Reshaping a helical minibinder against calpastatin

The starting design is a helical minibinder of 68 residues, lying against a bacterial protein annotated as calpastatin. Its third helix makes most of the contacts, with help from the second. Every structure here is computed, and every effect on binding is a prediction, not a measurement.

Target sequence: MSTPDEFAHFISAQNPIYGRVLEELRQGDKRSHWMWFIFPQLKGLGRSETARRYALDSLEQAERYLQHPELGPRLRECTETVMQAPEHKSAEQIFGDPDYLKFRSSMTLFDQCEPNGTFRQALDRFYDSQPDLRTLELIGRV

Starting binder: SPMTPEDQARYDRIEELYAEIKRRREAGASVAEVQPLLAEADRLFDALPPEHDELVDDMWMRIQHVLQ

Co-folded model of the target and the binder:
Amino acid sequence: MSTPDEFAHFISAQNPIYGRVLEELRQGDKRSHWMWFIFPQLKGLGRSETARRYALDSLEQAERYLQHPELGPRLRECTETVMQAPEHKSAEQIFGDPDYLKFRSSMTLFDQCEPNGTFRQALDRFYDSQPDLRTLELIGRV
Amino acid sequence: SPMTPEDQARYDRIEELYAEIKRRREAGASVAEVQPLLAEADRLFDALPPEHDELVDDMWMRIQHVLQ
């Protein structure tokens, strides 16, 4: 069902903790558990029930996520906020192992939806412009 | 919550498999050459209960990364 309700569980998960997420990103120091629903990934990258709950099914669903009037702006804000973290911090220093790999996967997916924007800038800053090849493979781009 | 001893043993074995897969991949082994190790890890992941999902996903992500 391609309705606004398809993302209701993202809104429910994010609303109670969104301010905390921004503070942790601004400081460049993730301290709590929110990767799966703040930086969504394509299905097939995680294997747990939680990973599947917040996985996006396709590139087309990721495009709808970006068009969502609340979730799209939040994803852009979170991405821009982490890029304002202290310049010397790497993604691994900010997110920890292995969450820094989850961030690359999310940025790779959304760069395919909206190329050459903020998601590409995050890949450039944090991953030497190297995308997550598994994400590209799953959507048929490699 | 803490793992049972049996689940801890399964997770410990997955960590060993990860280290070996990583070592072989860094030495140039193909994905096909590490497939038996991946198959054992798959069986161990499937045996872990859902309360350990975060640990499972973290280790799965690490393994997928070294297969790239």
């Amino acid at each position: 069902m391609s309705t606004p309700d398809e993302f209701a569980h993202f809104i429910s998960a994010q609303n109670p903790i969104y301010g905390r997420v921004l503070e942790e990103l601004r400081q460049g120091d993730k301290r709590s558990h929110w990767m799966w629903f703040i930086f969504p990934q394509l299905k097939g990258l995680g294997r747990s029930e939680t990973a599947r709950r917040y996985a996006l099914d396709s590139l087309e669903q990721a495009e709808r996520y970006l068009q969502h009037p609340e979730l799209g702006p939040r994803l852009r804000e979170c991405t821009e906020t982490v890029m304002q973290a202290p310049e010397h911090k790497s993604a691994e220093q900010i997110f920890g192992d292995p969450d820094y790999l989850k961030f690359r996967s999310s940025m790779t997916l959304f760069d395919q939806c909206e190329p050459n924007g903020t998601f590409r800038q995050a890949l450039d800053r944090f991953y030497d412009s190297q995308p997550d090849l598994r994400t590209l493979e799953l959507i048929g781009r490699v | 919550s803490p793992m049972t001893p049996e689940d801890q043993a399964r997770y410990d074995r997955i960590e060993e498999l990860y280290a070996e897969i990583k070592r072989r991949r860094e030495a140039g082994a193909s994905v096909a050459e590490v497939q038996p190790l991946l198959a054992e890890a798959d069986r161990l992941f499937d045996a872990l209960p859902p309360e350990h999902d975060e640990l499972v996903d973290d280790m799965w992500m690490r393994i997928q990364h070294v297969l790239q």

The binder's Asp42, Phe45, Asp46, Val56, Asp57 and Trp60 gather around a target loop bearing Arg47 and Ser48. Further along, its Asp58, Met61, Arg62 and His65 meet the target stretch from Asp97 to Arg104, and its terminal Gln68 reaches the target's Asp132. Each round makes replacements in the working design, the best so far, and is judged against it.

We begin with Glu54 to Tyr, in the third helix, where the glutamate rests against the target's His33 and hydrogen bonds to it. The variant outperforms the start in silico and becomes the working design. Tyrosine gives up that bond but touches both His33 and Trp36, so broader aromatic contact may be the gain.

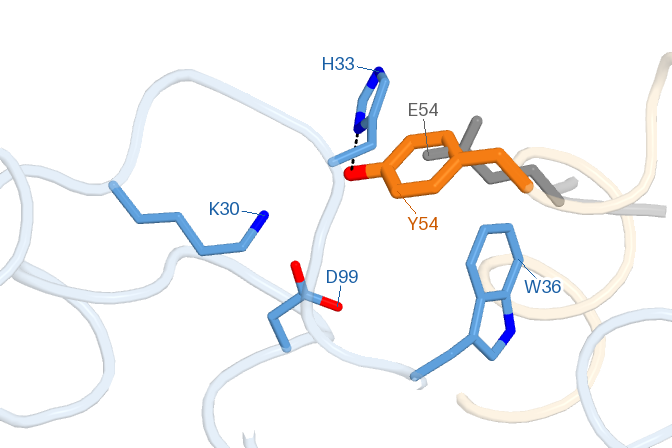
Glu54 to Tyr near the target's His33 and Trp36, with the old side chain gray, the new one orange and target residues blue. Each close-up shows one of several predicted models, with close polar atoms joined by dashes; the description keeps to bonds found in a majority of the models.

Next comes Trp60 to Arg. The tryptophan lies over the target's Gly46 and Arg47 and bonds to the backbone of Leu45. This scores far above the working design and is carried forward. Arg60 makes no lasting target contact, but the binder shifts: Arg47 leaves its salt bridges with the binder's Asp42 and Asp46, bonds to the backbone of Phe45 and Leu48, and settles against Asp53. Removing the bulky ring probably allows this new seating.

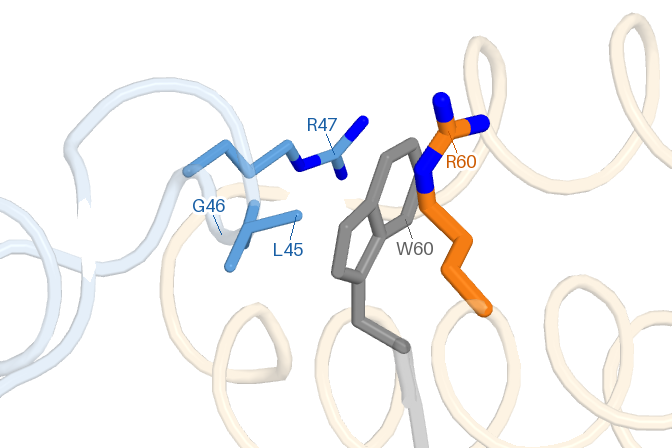
Trp60 to Arg, with the target's Leu45, Gly46 and Arg47.

Gln68 to Asp changes the binder's last residue, which now hydrogen bonds to the target's Arg104, Asp132 and the backbone of Leu133. It underperforms badly in silico. The aspartate finds no stable partner, and the distant backbone bonds to Arg47 go too. A shorter side chain that cannot donate hydrogen bonds, and that Asp132 would repel, seems a poor anchor.

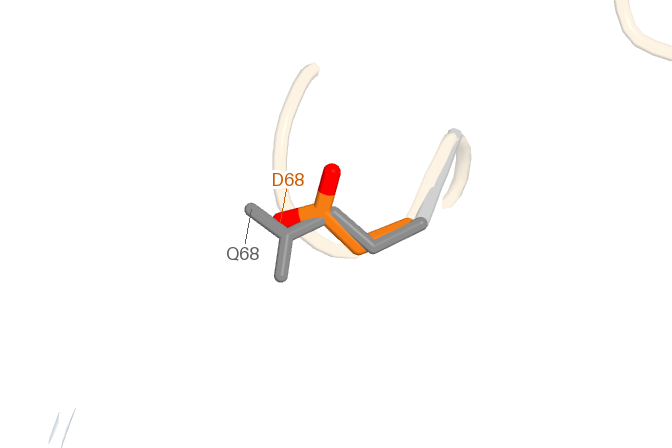
Gln68 to Asp, with the old binder laid onto the new pose and no target residue near enough to draw.

Val56 to Glu alters a third-helix residue that leans on the target's Arg47. The result scores far below the working design, with no reliable placement of the binder. Although an acid could pair with arginine, this spot probably needs compact, nonpolar support.

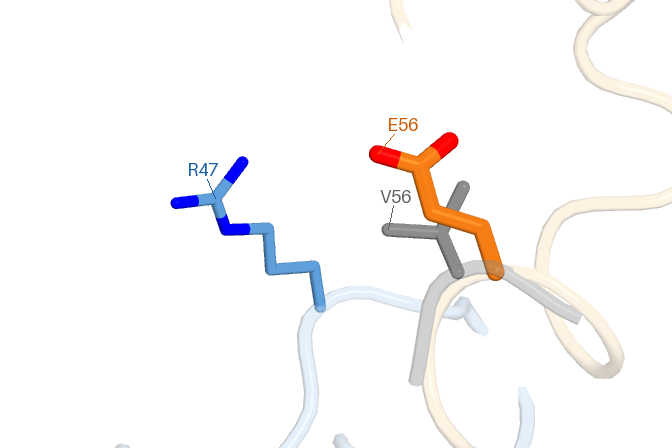
Val56 to Glu, beside the target's Arg47.

Tyr54 to Phe removes a hydroxyl. In the shifted pose, the tyrosine touches the target's Trp36, Ser48 and Thr50, and hydrogen bonds to Thr50. The two score about level, so tyrosine stays. Phenylalanine touches the same residues without the bond, suggesting that the hydroxyl adds little.

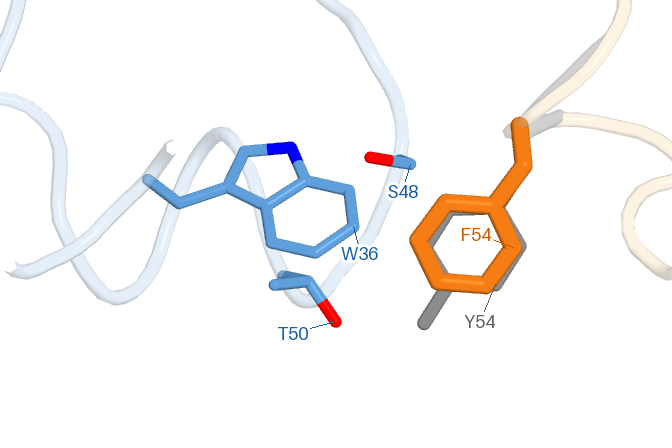
Tyr54 to Phe, with the target's Trp36, Ser48 and Thr50.

The following round tries Asp57 to Asn. This aspartate nestles against the target's Gly46, Arg47 and Ser48, bonding to the backbone of the latter two and to the serine side chain. In silico the variant underperforms heavily, and its position becomes uncertain. Both carboxylate oxygens can accept hydrogen bonds, so turning one into a donor and losing the charge likely spoils the fit to the loop.

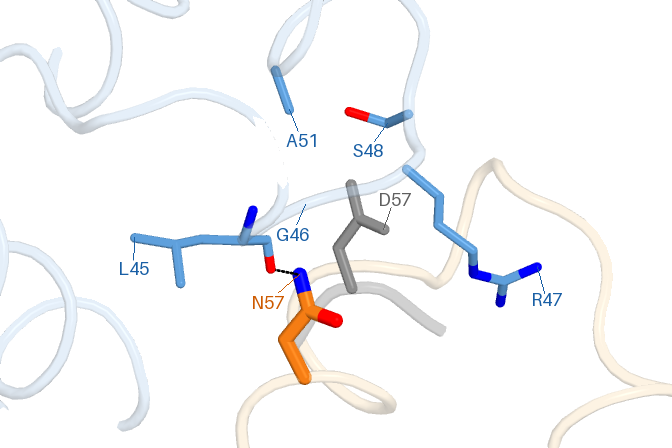
Asp57 to Asn, at the target's Gly46, Arg47 and Ser48.

Asp57 to Gln comes paired with Gln68 to His, changing both that loop contact and the terminal bonds to the target's Arg104, Asp132 and Leu133. The pair scores far below the working design and yields no dependable complex. Losing the carboxylate could be enough, given the asparagine result, but the histidine's effect cannot be separated.

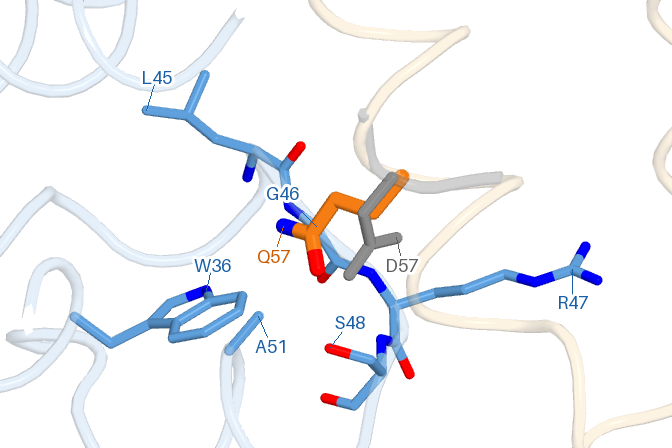
Asp57 to Gln, overlaid on the earlier pose with the target's Gly46, Arg47 and Ser48.

In the second helix, Phe45 to Trp enlarges a residue that bonds to the target's Arg47 through its backbone. This one underperforms in silico. That bond survives and the binder's Asp46 regains its salt bridge, but Leu48 loses its bond to Arg47, and Tyr54 leaves the target's Trp36. The larger ring may nudge the binder out of its seat.

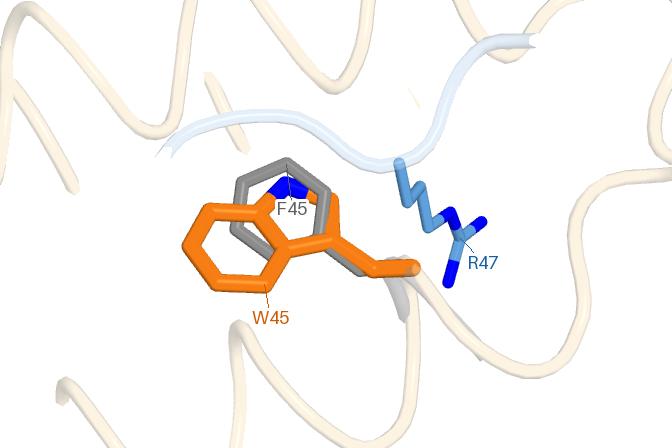
Phe45 to Trp, near the target's Arg47.

Asp53 to Glu and Met61 to Ala are made together in the third helix. The aspartate touches the target's Ser48 and forms a salt bridge with Arg47, while the methionine rests on Leu101. The score falls far below the working design's, and no convincing pose emerges. A longer acid could misplace the bridge and alanine could leave a gap, but either or both may be responsible.

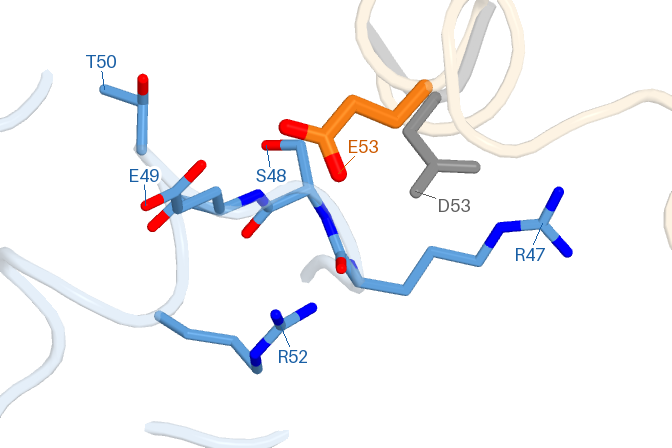
Asp53 to Glu, overlaid on the earlier pose with the target's Arg47, Ser48 and Thr50.

Another pair is Leu48 to Met and Asp58 to Glu. The leucine, in a binder loop, offers its backbone to the target's Arg47; the aspartate touches Pro98 and forms a salt bridge with Lys102. The variant scores roughly even with the working design and is not kept. Met48 retains the backbone bond. Glu58 stays on Pro98 but loses the bridge, while the binder's Met61 gains contact with Lys102. The bridge may be dispensable, or the changes may offset each other.

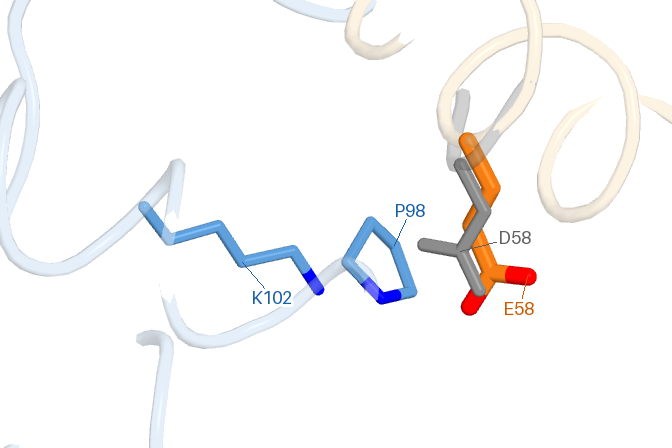
Asp58 to Glu, with the target's Pro98 and Lys102.

Asp53 to Gln with Met61 to Gln puts amides where the binder pairs with the target's Arg47 and covers Leu101. The combination underperforms severely in silico, leaving the docking unresolved. It removes both a charge and a hydrophobic contact, so neither replacement can be blamed alone.

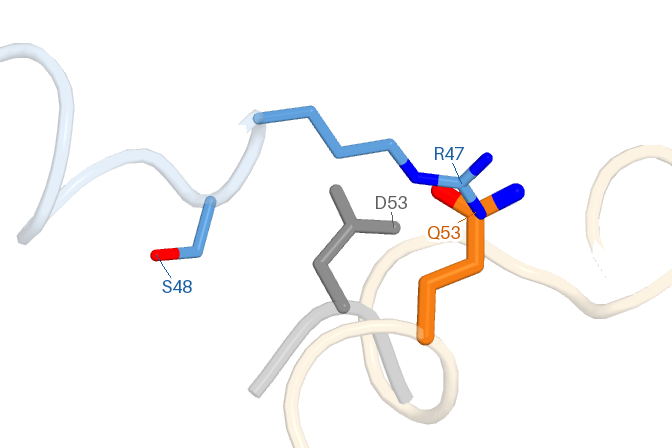
Asp53 to Gln, overlaid on the earlier pose with the target's Arg47 and Ser48.

Asp53 to Asn, on its own, changes the same partner of the target's Arg47 and Ser48. It scores far below the working design, without a trustworthy pose. Since the size is nearly unchanged, the negative charge is probably what matters.

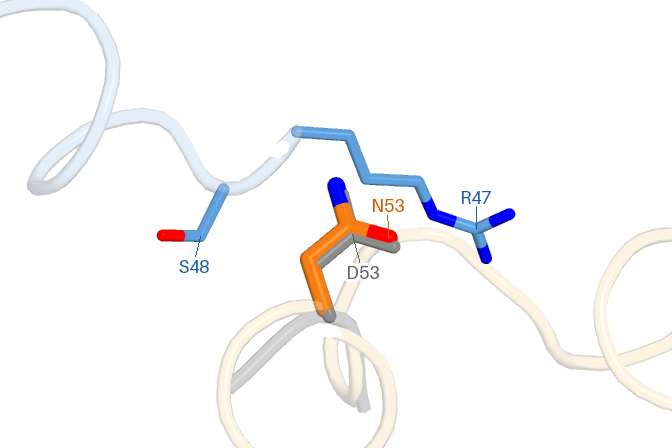
Asp53 to Asn, overlaid on the earlier pose beside the target's Arg47 and Ser48.

Phe45 to Arg returns to the residue whose backbone holds the target's Arg47. The variant underperforms by a wide margin in silico and has no well-defined placement. A positive charge may repel Arg47. Taken with the tryptophan result, this suggests that phenylalanine's size and nonpolar character help position the backbone.

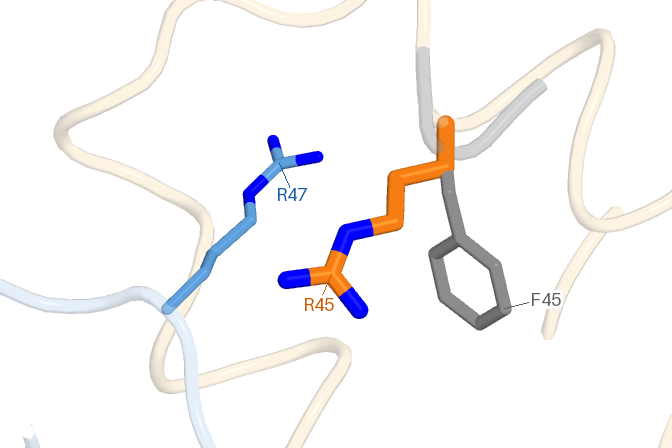
Phe45 to Arg, overlaid on the earlier pose with the target's Arg47.

Asp53 to Tyr puts a ring in place of the acid that meets the target's Arg47 and Ser48. This scores far below the working design, and the binder finds no clear seat. Tyrosine cannot make the salt bridge and may crowd the loop; the variants here all fit a need for a short acid.

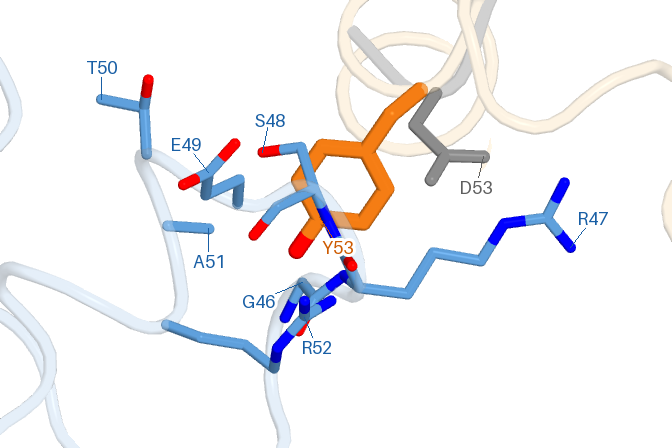
Asp53 to Tyr, overlaid on the earlier pose along the target's Gly46 to Arg52.

Further up the third helix is Arg62 to Leu. The arginine lies against the target's Asp97 and Pro98, forming a salt bridge with Asp97. In silico, leucine underperforms greatly. It keeps only the Pro98 contact, and the binder's Leu48 lets go of Arg47. Nonpolar contact apparently cannot stand in for the charge pair.

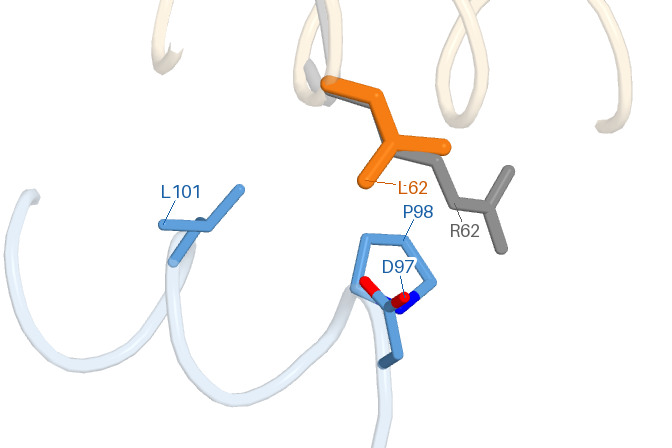
Arg62 to Leu, with the target's Asp97, Pro98 and Leu101.

His65 to Met changes a residue one turn on, which touches the target's Leu101 and hydrogen bonds to Arg104. The variant lands far below the working design in score, with its pose in doubt. Methionine could suit the leucine but is a weak hydrogen bond acceptor, which likely leaves Arg104 without this partner.

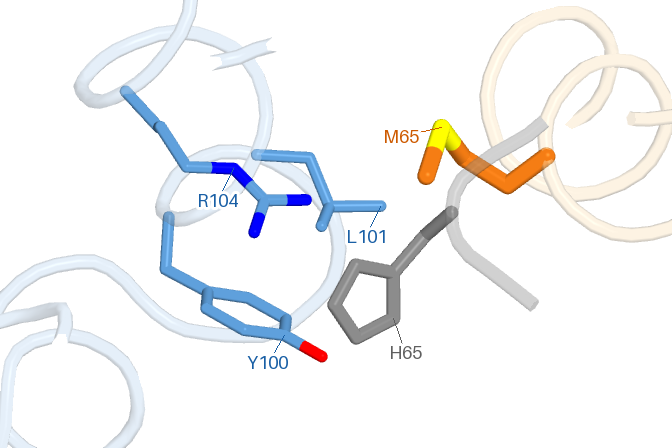
His65 to Met, with the target's Tyr100, Leu101 and Arg104.

Tyr54 to Asp and His65 to Asn arrive together, changing the ring on the target's Trp36, Ser48 and Thr50 and the ring that meets Leu101 and Arg104. The pair outperforms the working design in silico and takes its place. Asp54 trades the aromatic contacts for a hydrogen bond to Ser48, and Asn65 keeps both histidine contacts. The binder's Met61 gains Lys102, while Gln68 loses its bond to Arg104. Small polar groups may fit these sites more neatly, though neither replacement can claim the gain alone.

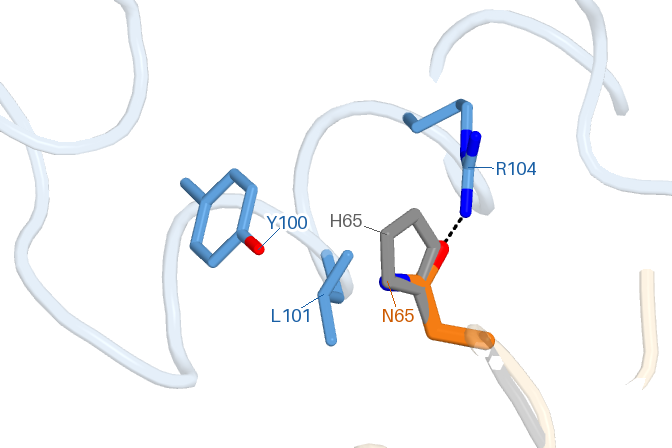
His65 to Asn, with the target's Tyr100, Leu101 and Arg104.

Arg62 to Gln puts a neutral amide at the residue that touches the target's Pro98 and pairs with Asp97. It scores far below the new working design. Glutamine touches both and hydrogen bonds to Asp97, but the salt bridge is gone, and the binder's Leu48 again releases Arg47. As with leucine, the missing positive charge is the likely cause.

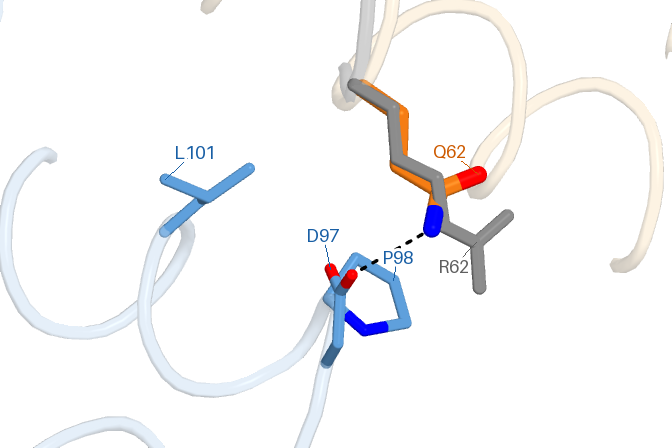
Arg62 to Gln, beside the target's Asp97, Pro98 and Leu101.

The best design overall differs from the start by Glu54 to Asp, Trp60 to Arg and His65 to Asn. It scores far above the starting design, and its interface is predicted with confidence.

Final binder: SPMTPEDQARYDRIEELYAEIKRRREAGASVAEVQPLLAEADRLFDALPPEHDDLVDDMRMRIQNVLQ

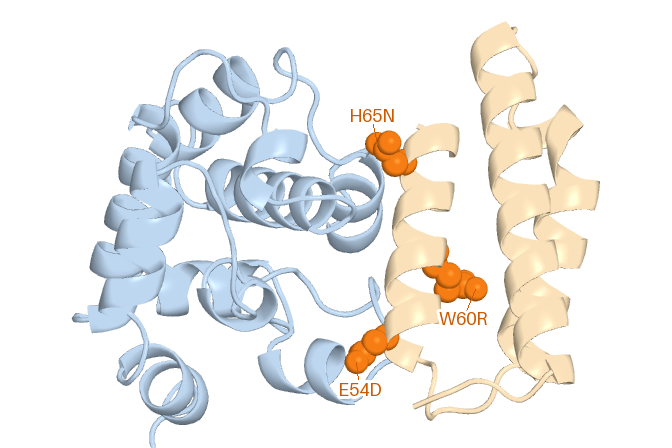
The whole final complex, with the target pale blue, the binder pale orange and side chains that differ from the start as orange spheres.

The predictions favor a binder that cradles the target's Arg47 and Ser48. That means short acids at binder positions 53 and 57, compact valine at 56, and the backbone of Phe45 and Leu48 placed to meet the arginine. Position 54 accepts an aromatic ring or, alongside Asn65, an aspartate. At 60, arginine is preferred to tryptophan, probably because it lets the binder settle.

Along the rest of the helix, the predictions favor a positive charge at 62 for the target's Asp97, a hydrogen bond acceptor at 65 for Arg104, and glutamine at 68 for Asp132 and Leu133. Met61 covers the target's Leu101, though it was never changed alone. The things to avoid are neutralizing 53, 57 or 62, putting an acid at 56 or 68, adding bulk or positive charge at 45, and making 65 nonpolar.